Scientist: A tyrosine in a loop near the end of the target's chain marks this site, on a bacterial Txe/YoeB family addiction module toxin. The binder is a nanobody, numbered sequentially along its chain.

The target sequence is: MEVAFTDDAKVDLNYWKDHNNPKIKERISQLILSIRQHPFKGIGKPEPLKHNLSGMWSRRIDSGNRLVYEVSKERITIHGLRGHYKKR

The starting nanobody is: QVQLVESGGGLVQAGGSLRLSCAASGYTGTLLGMGWYRQAPGKERELVAGINLESGSTYYADSVKGRFTISRDNAKNTVYLQMNSLKPEDTAVYYCAARFPREYFELYWGQGTQVTVSS

Structure prediction before any mutation:
């Protein structure tokens, strides 16, 4: 299954390169491998985004960061690799 | 500041139809998703219908599947909810919601529009 990155996701990748955090970079790699093998199960507590408005999923990078992705039949599209929502 | 403006609510007889509109304005760029939630008195706000504005994929609550249709105007950030075969159980305040890039975990909400279905 192909993996693509949006322009926003590429910005997030560059952020992690610039901050040179080996644990986060390794975690992202493990999550992407897991998503390619099983888009809806695996490491990082896969969940549809709350309020399933747009059909996107998340995986946990760490307490403050999520990997956000969309699944189609031919492709996984990574939309974001940084940030976490604030619950109200 | 982003604004979501709903219209098309009102009073309708059971079996009737209404069409809700929601226009998003006050921002630059593209939205990731838009949709409709509803809240009846004493109940939790629930998703009714959503659309992914990049793929065009749609999502419906089981209780409205086959009766409600979400659609969009590609030239504008406007979505519509066509509500057919309305039932008294559809009575609620209907809220437009939107999801923006970079804010994947937050929804932006409209003020709501009342839909009342009488028997």
């Amino acid at each position: 299954m192909e993996v693509a990155f949006t322009d926003d996701a590429k910005v997030d990748l560059n952020y992690w390169k610039d901050h040179n955090n080996p644990k986060i970079k390794e975690r992202i790699s493990q999550l992407i491998l897991s998503i390619r093998q099983h888009p809806f199960k695996g490491i990082g507590k896969p969940e549809p985004l709350k309020h399933n408005l747009s059909g996107m999923w998340s995986r946990r990078i760490d307490s403050g960061n999520r990997l956000v992705y969309e699944v189609s039949k031919e492709r996984i599209t990574i939309h974001g690799l940084r940030g976490h929502y604030k619950k109200r | 500041q982003v604004q979501l403006v709903e219209s098309g609510g009102g009073l309708v007889q059971a079996g009737g139809s209404l069409r809700l509109s929601c226009a998003a304005s006050g921002y630059t760029g593209t939205l990731l998703g838009m949709g409709w939630y509803r809240q009846a008195p004493g109940k939790e706000r629930e998703l009714v219908a959503g659309i992914n504005l990049e793929s065009g994929s749609t999502y419906y609550a089981d209780s409205v599947k086959g009766r409600f249709t979400i659609s969009r105007d590609n030239a504008k950030n406007t979505v519509y909810l066509q509500m057919n075969s309305l039932k008294p159980e559809d009575t609620a305040v209907y809220y437009c919601a939107a999801r923006f890039p970079r804010e994947y975990f937050e929804l932006y909400w409209g003020q709501g529009t009342q839909v009342t279905v009488s028997s």

What should I know at the outset?

Colleague: Every structure and every change in binding here is a computer prediction, and none is measured. Each variant is built on the best design so far, the working design, and compared with it.

Scientist: The first variant makes two replacements in the binder's CDR3, R99Q and P101L. What do they do?

Colleague: Arg99 and Pro101 have no contacts to describe, because the starting nanobody cannot be placed reliably on the target. The variant is expected to be a far stronger binder and becomes the working design. Gln99 hydrogen bonds to the target's Ser54 and the backbone of Lys50 and Ser54, and rests against Leu53. Leu101 lies against the target's Asp8, Val68 and His79. Polar bonds and nonpolar packing probably both help, but neither replacement can be credited separately.

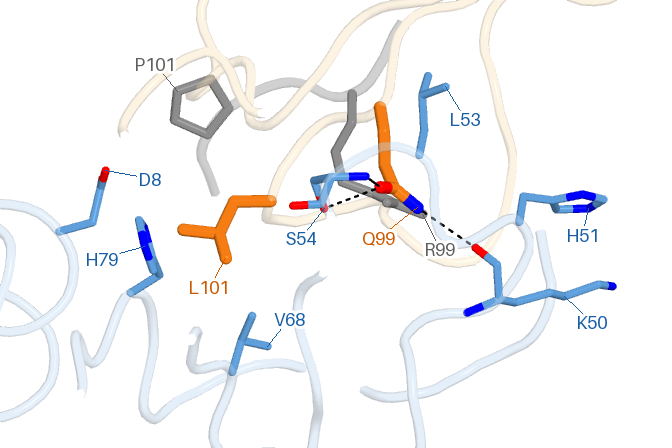
R99Q and P101L near target Asp8, Lys50, Leu53, Ser54, Val68 and His79, with old side chains gray, new ones orange and target residues blue. Throughout, dashed lines are the polar contacts of just the one model drawn; the text goes by what most predictions agree on, which may be fewer bonds.

Scientist: What about F105G, further along CDR3?

Colleague: Phe105 leans on the target's Tyr85 and Lys86. Without the ring, the nanobody is expected to be a stronger binder, so the replacement stays. Gly105 makes a backbone hydrogen bond to the target's His51. Glycine's small size and flexibility may let the main chain approach closely enough to form it.

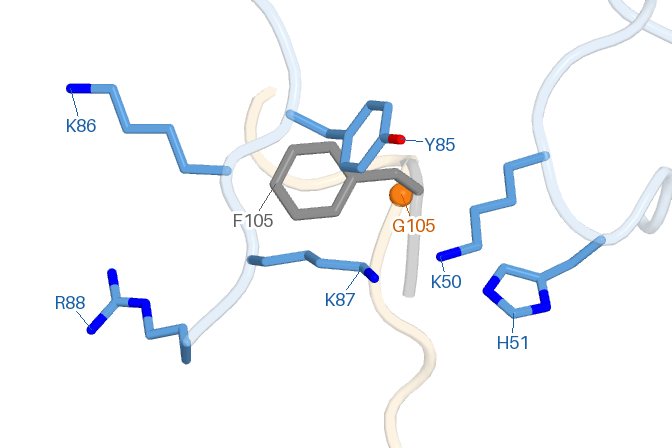
F105G beside target His51, Tyr85 and Lys86.

Scientist: Next door, E106K reverses a charge. Does that matter?

Colleague: Glu106 only grazes the target's His51, Lys86 and Arg88. Predicted binding is about the same, and the working design keeps glutamate. Lys106 just brushes His51, so probably neither side chain is engaged enough here to matter.

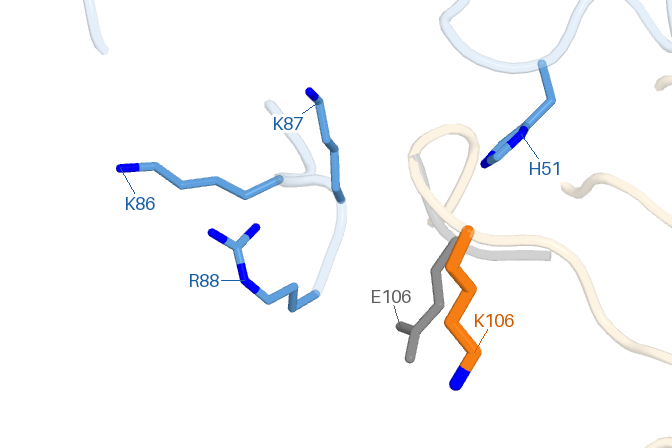
E106K near target His51, Lys86 and Arg88.

Scientist: How does L101Y fare in CDR3?

Colleague: Leu101 sits against the target's Asp8, Val68 and His79. With tyrosine, a far weaker binder is expected, and leucine stays. The variant has no dependable placement, so there are no new contacts to read. The larger, more polar ring may not fit where leucine does.

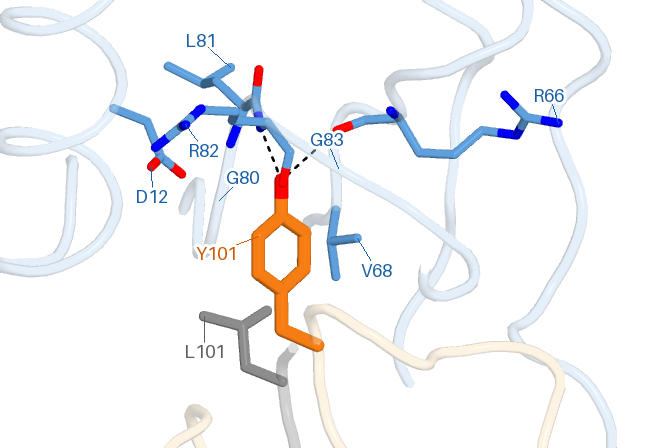
L101Y among target Asp12, Arg66, Val68, Gly80 and Arg82.

Scientist: Moving to CDR2, what happens with N52S?

Colleague: The binder's Asn52 touches the target's Ser54 and hydrogen bonds to its backbone and to Glu70. Serine is expected to make a stronger binder and is carried forward. Ser52 retains only the Glu70 bond, but packing appears elsewhere: binder Thr30 against target Asp8, binder Leu32 against His79, and binder Leu101 against Gly80. The shorter side chain seems to let neighbouring loops settle closer.

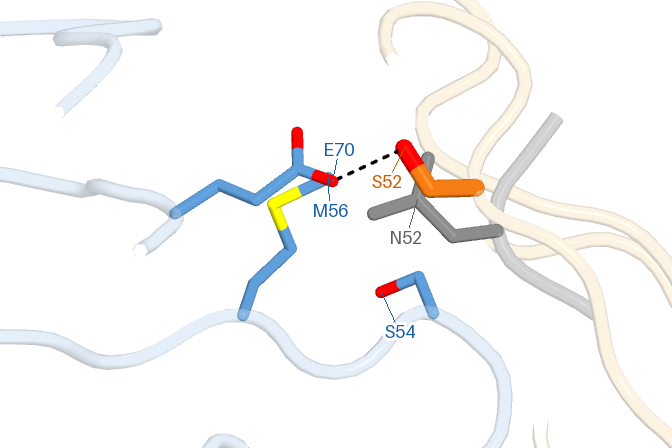
N52S with target Ser54, Met56 and Glu70.

Scientist: And Y59R, also in CDR2?

Colleague: Tyr59 rests on the target's Ser54 and Gly55. The variant is expected to bind about equally well and is not kept. Arg59 runs along the target from Asn52 to Gly55, hydrogen bonding to the backbone of Leu53 and Ser54, while binder Glu106 loses its packing with target Tyr85. That loss, or the cost of ordering a flexible arginine, may cancel the gains.

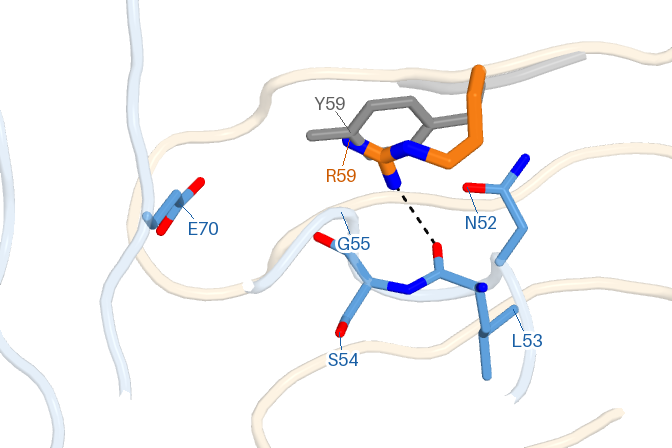
Y59R alongside target Asn52, Leu53, Ser54 and Gly55.

Scientist: G50H adds a side chain in CDR2. What follows?

Colleague: Gly50 scarcely reaches the target's Leu53. This variant is expected to be a far weaker binder, so glycine remains. His50 presses on Leu53 and hydrogen bonds to its backbone, but the nanobody shifts. Its Thr30, Leu32 and Tyr59 lose their packing with target Asp8, His79 and Ser54, respectively. The ring probably acts as a wedge, gaining local contact at the expense of the wider fit.

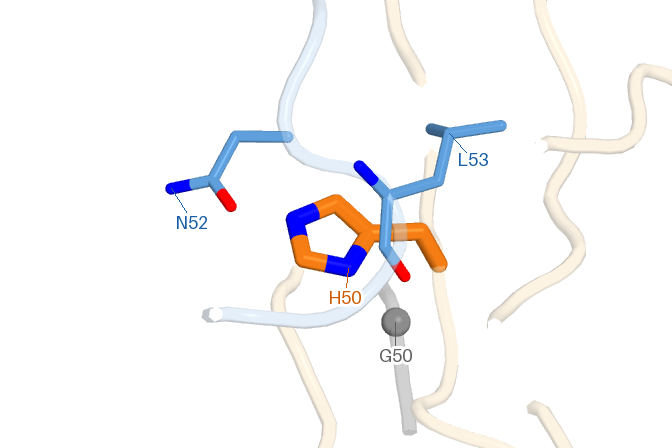
G50H next to target Asn52 and Leu53.

Scientist: What does the charge reversal E54R do in that loop?

Colleague: Glu54 lies against the target's His79. A weaker binder is expected, and the replacement is dropped. Arg54 still meets His79 and adds the target's Met56, so the contacts alone do not explain the decline. A positive charge may be less suitable beside that histidine.

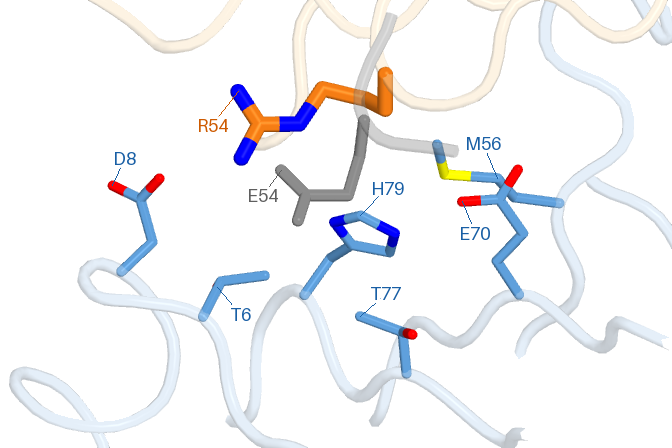
E54R near target Met56, Glu70 and His79.

Scientist: Suppose CDR3 takes L101W and G105L together?

Colleague: Leu101 contacts the target's Asp8, Val68, His79 and Gly80, and the Gly105 backbone bonds to target His51. The pair is expected to give a far weaker binder, and neither is kept. No reliable bound arrangement emerges. Both replacements add bulk, so crowding is plausible, though this variant cannot say at which position.

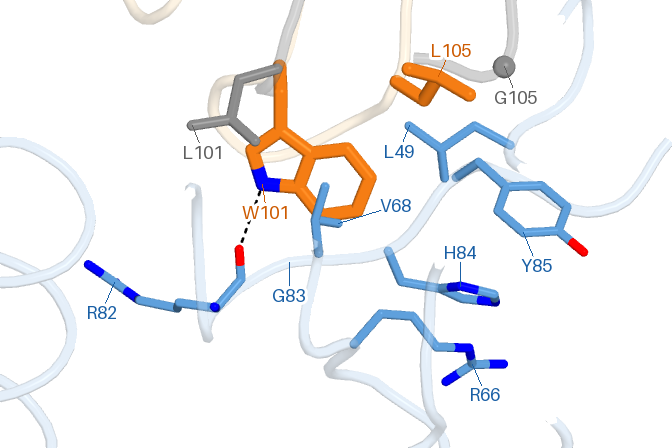
L101W and G105L with target Leu49, Val68, Arg82 and Tyr85.

Scientist: E103D shortens an acidic side chain in CDR3. What is the effect?

Colleague: Glu103 makes only glancing contact with the target's Tyr85. Expected binding is essentially unchanged, so glutamate stays. Asp103 skims Tyr85 and Lys86. Binder Glu106 gains packing with target Arg88, while binder Thr30 loses it with target Asp8. Position 103 appears peripheral enough to accept either acid.

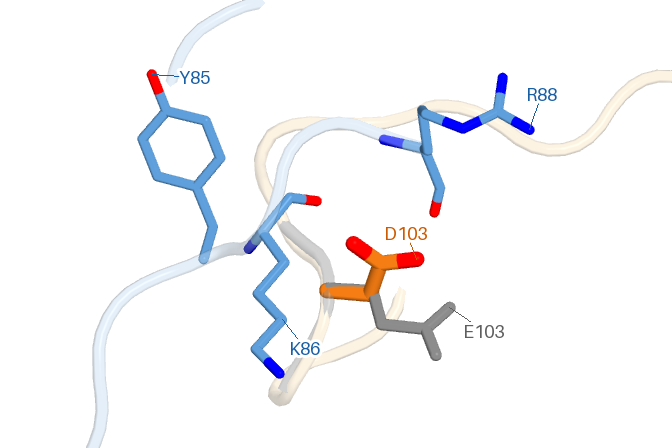
E103D near target Tyr85, Lys86 and Arg88.

Scientist: Over in CDR1, how about T30H?

Colleague: Thr30 touches the target's Asp8 and hydrogen bonds to it. The histidine variant is expected to be a comparable binder and is not adopted. His30 lies against the target's Thr6, Asp8 and His79, hydrogen bonding to the latter two, but binder Leu101 loses its packing with Asp8. This looks like an exchange of contacts with little net benefit.

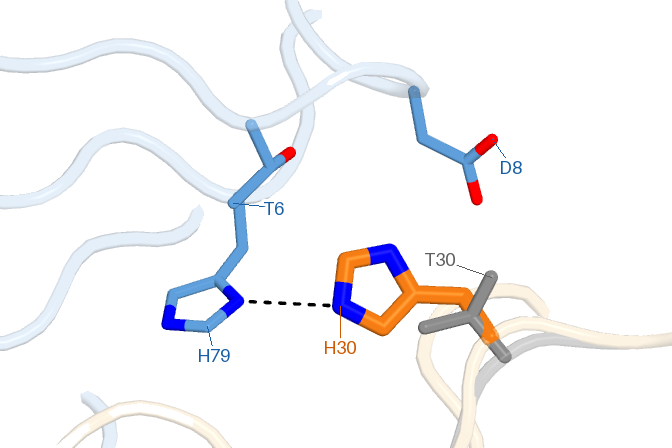
T30H with target Thr6, Asp8 and His79.

Scientist: Back in CDR3, what comes of R102G?

Colleague: Arg102 forms a salt bridge with the target's Asp12 and a hydrogen bond to the backbone of its Arg82. Glycine is expected to leave a far weaker binder, so arginine is retained. Gly102 merely grazes target Tyr85 and Lys86. The binder also loses Leu101's packing with Asp8, Gly105's bond to His51 and Glu106's packing with Tyr85. Arginine likely anchors the loop as well as pairing with a charge.

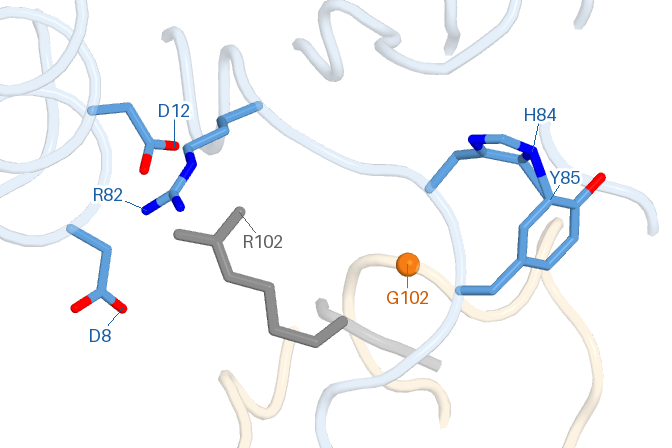
R102G among target Asp8, Asp12, Arg82 and Tyr85.

Scientist: And R102E at the same position?

Colleague: The arginine being replaced has the same links to target Asp12 and Arg82. Here too the expectation is a far weaker binder, and the variant is set aside. It cannot be placed with confidence. Glutamate would plausibly be repelled by Asp12 and by Asp8, its neighbour on the target's helix.

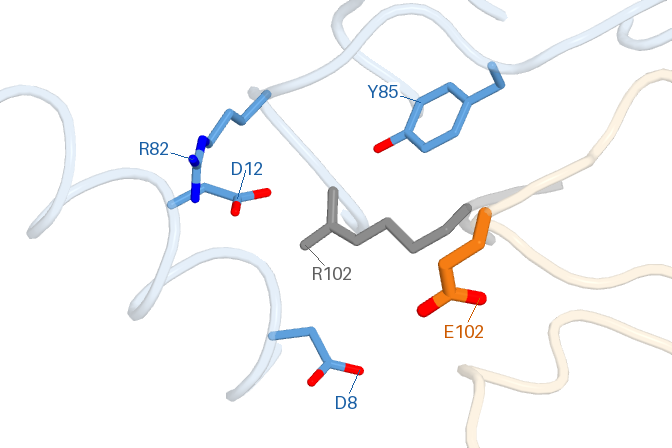
R102E near target Asp8, Asp12, Arg82 and Tyr85.

Scientist: What about A97P, at the base of CDR3?

Colleague: Ala97 has only faint contact with the target's Leu53. With proline the nanobody is expected to be a weaker binder, so alanine stays. Pro97 sits more fully against Leu53, but binder Glu106 loses its packing with target Tyr85. Proline restricts the backbone and lacks an amide hydrogen, which may disturb how the loop emerges.

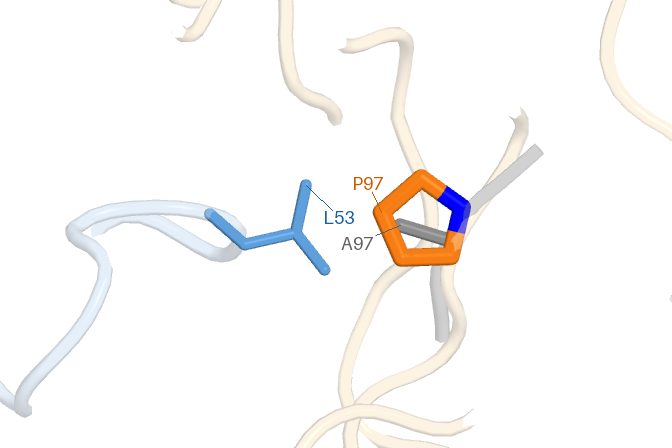
A97P beside target Leu53.

Scientist: E106K comes up again, now with Ser52 in the binder. How does it fare?

Colleague: In this working design, Glu106 rests against the target's Tyr85. The variant is expected to be a stronger binder, and lysine is carried forward. Lys106 itself only brushes target His51, while binder Arg102 gains packing with Tyr85 and binder Thr30 loses packing with Asp8. The benefit may be indirect, with glutamate giving way to arginine at Tyr85. Earlier, when this replacement makes no predicted difference, Glu106 is not lying against that ring. The same replacement can therefore behave differently in a new background.

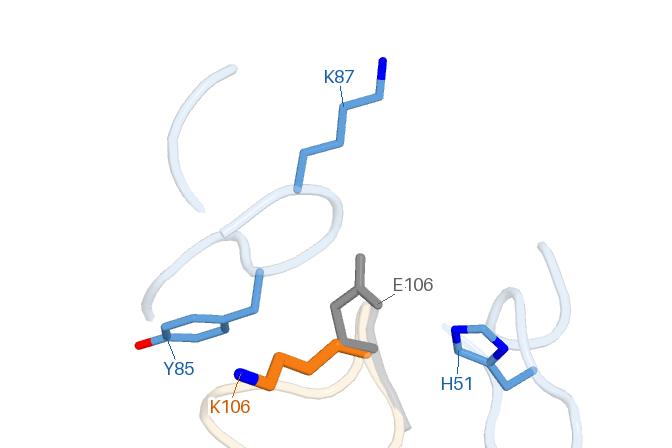
E106K with target His51, Tyr85 and Lys87.

Scientist: What does L101W do by itself?

Colleague: Leu101 still nestles against the target's Asp8, Val68, His79 and Gly80. Tryptophan is expected to make a far weaker binder and is rejected. Again there is no trustworthy placement. Taken with tyrosine, this suggests a space too tight for large rings. Tryptophan could also account for the earlier paired result, leaving the effect of G105L unknown.

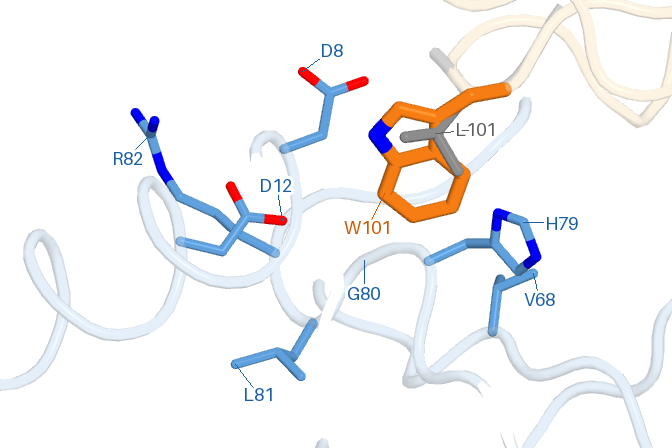
L101W among target Asp8, Val68, His79 and Gly80.

Scientist: And the CDR3 pair R102Y and L107I?

Colleague: Arg102 now engages the target's Asp12, Arg82 backbone and Tyr85, while Leu107 lies against target His51. Together the replacements are expected to produce a far weaker binder, so neither stays. Tyr102 hydrogen bonds to Asp12 and touches it and Arg82, and Ile107 meets His51 and Leu53. Binder Ala97 gains packing with Leu53 and binder Gln99 a bond to the Lys50 backbone, but binder Leu101 loses Val68 and binder Gly105 its bond to His51. Losing the salt bridge is a likely cause, although isoleucine's share is not isolated.

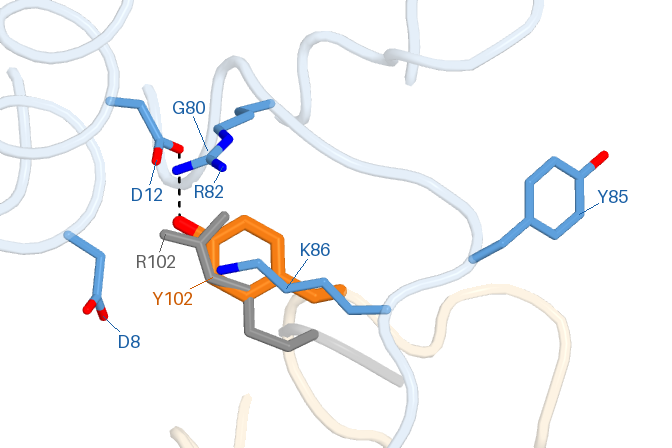
R102Y near target Asp12, Arg82 and Tyr85.

Scientist: How does a nonpolar side chain do there, with R102L?

Colleague: It replaces the arginine that bridges to target Asp12, bonds to the Arg82 backbone and leans on Tyr85. A far weaker binder is expected, and the working design stands. Leu102 finds no lasting contact, though binder Lys106 now rests on Tyr85. Every replacement tried here removes a long, positively charged side chain, which is probably what this spot needs.

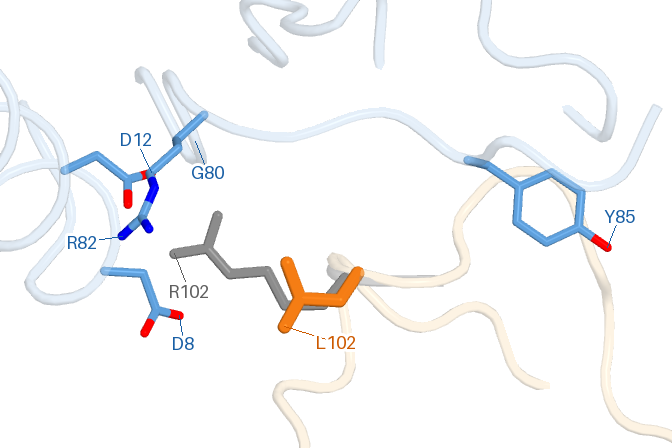
R102L with target Asp12, Arg82 and Tyr85.

Scientist: Which design comes out best overall?

Colleague: The one carrying N52S, R99Q, P101L, F105G and E106K. It is expected to be a far stronger binder than the start, and its interface is predicted with confidence.

Its sequence is: QVQLVESGGGLVQAGGSLRLSCAASGYTGTLLGMGWYRQAPGKERELVAGISLESGSTYYADSVKGRFTISRDNAKNTVYLQMNSLKPEDTAVYYCAAQFLREYGKLYWGQGTQVTVSS

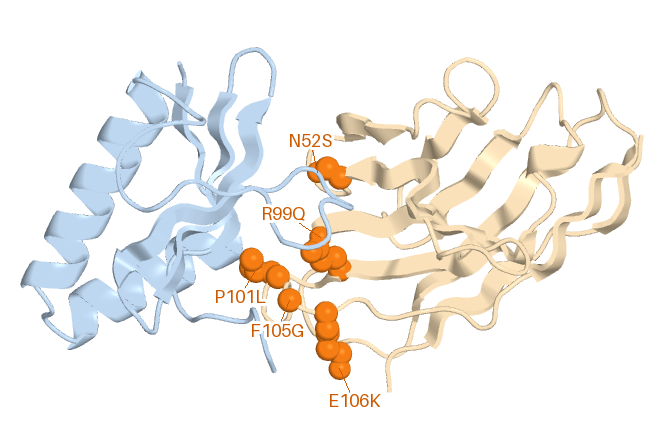
The whole final complex, with the target pale blue, the binder pale orange and side chains that differ from the start as orange spheres.

Scientist: So what does this target want from a binder?

Colleague: The predictions favor an interface carried mainly by CDR3. They call for arginine at 102, reaching the target's Asp12, Arg82 backbone and Tyr85, and a medium-sized aliphatic side chain, leucine, at 101 against target Asp8, Val68, His79 and Gly80. Glycine suits 105, where the backbone bonds to target His51 and Tyr85, and lysine is preferred at 106 once Ser52 is present. Binder Gln99 bonds to target Ser54, binder Tyr104 covers target Leu49, Val68 and Tyr85, and binder Leu107 meets target His51, though no variant isolates their contributions.

Around that core, the predictions favor small polar groups, with binder Ser52 and Ser55 bonding to target Glu70 and binder Thr30 to target Asp8. Binder Leu32 adds packing against target Met56 and His79. They disfavor large rings at 101, loss of arginine at 102, histidine's bulk at 50, arginine at 54 and proline at 97. Extra local contacts bring no predicted gain here when they come at the expense of the fit elsewhere.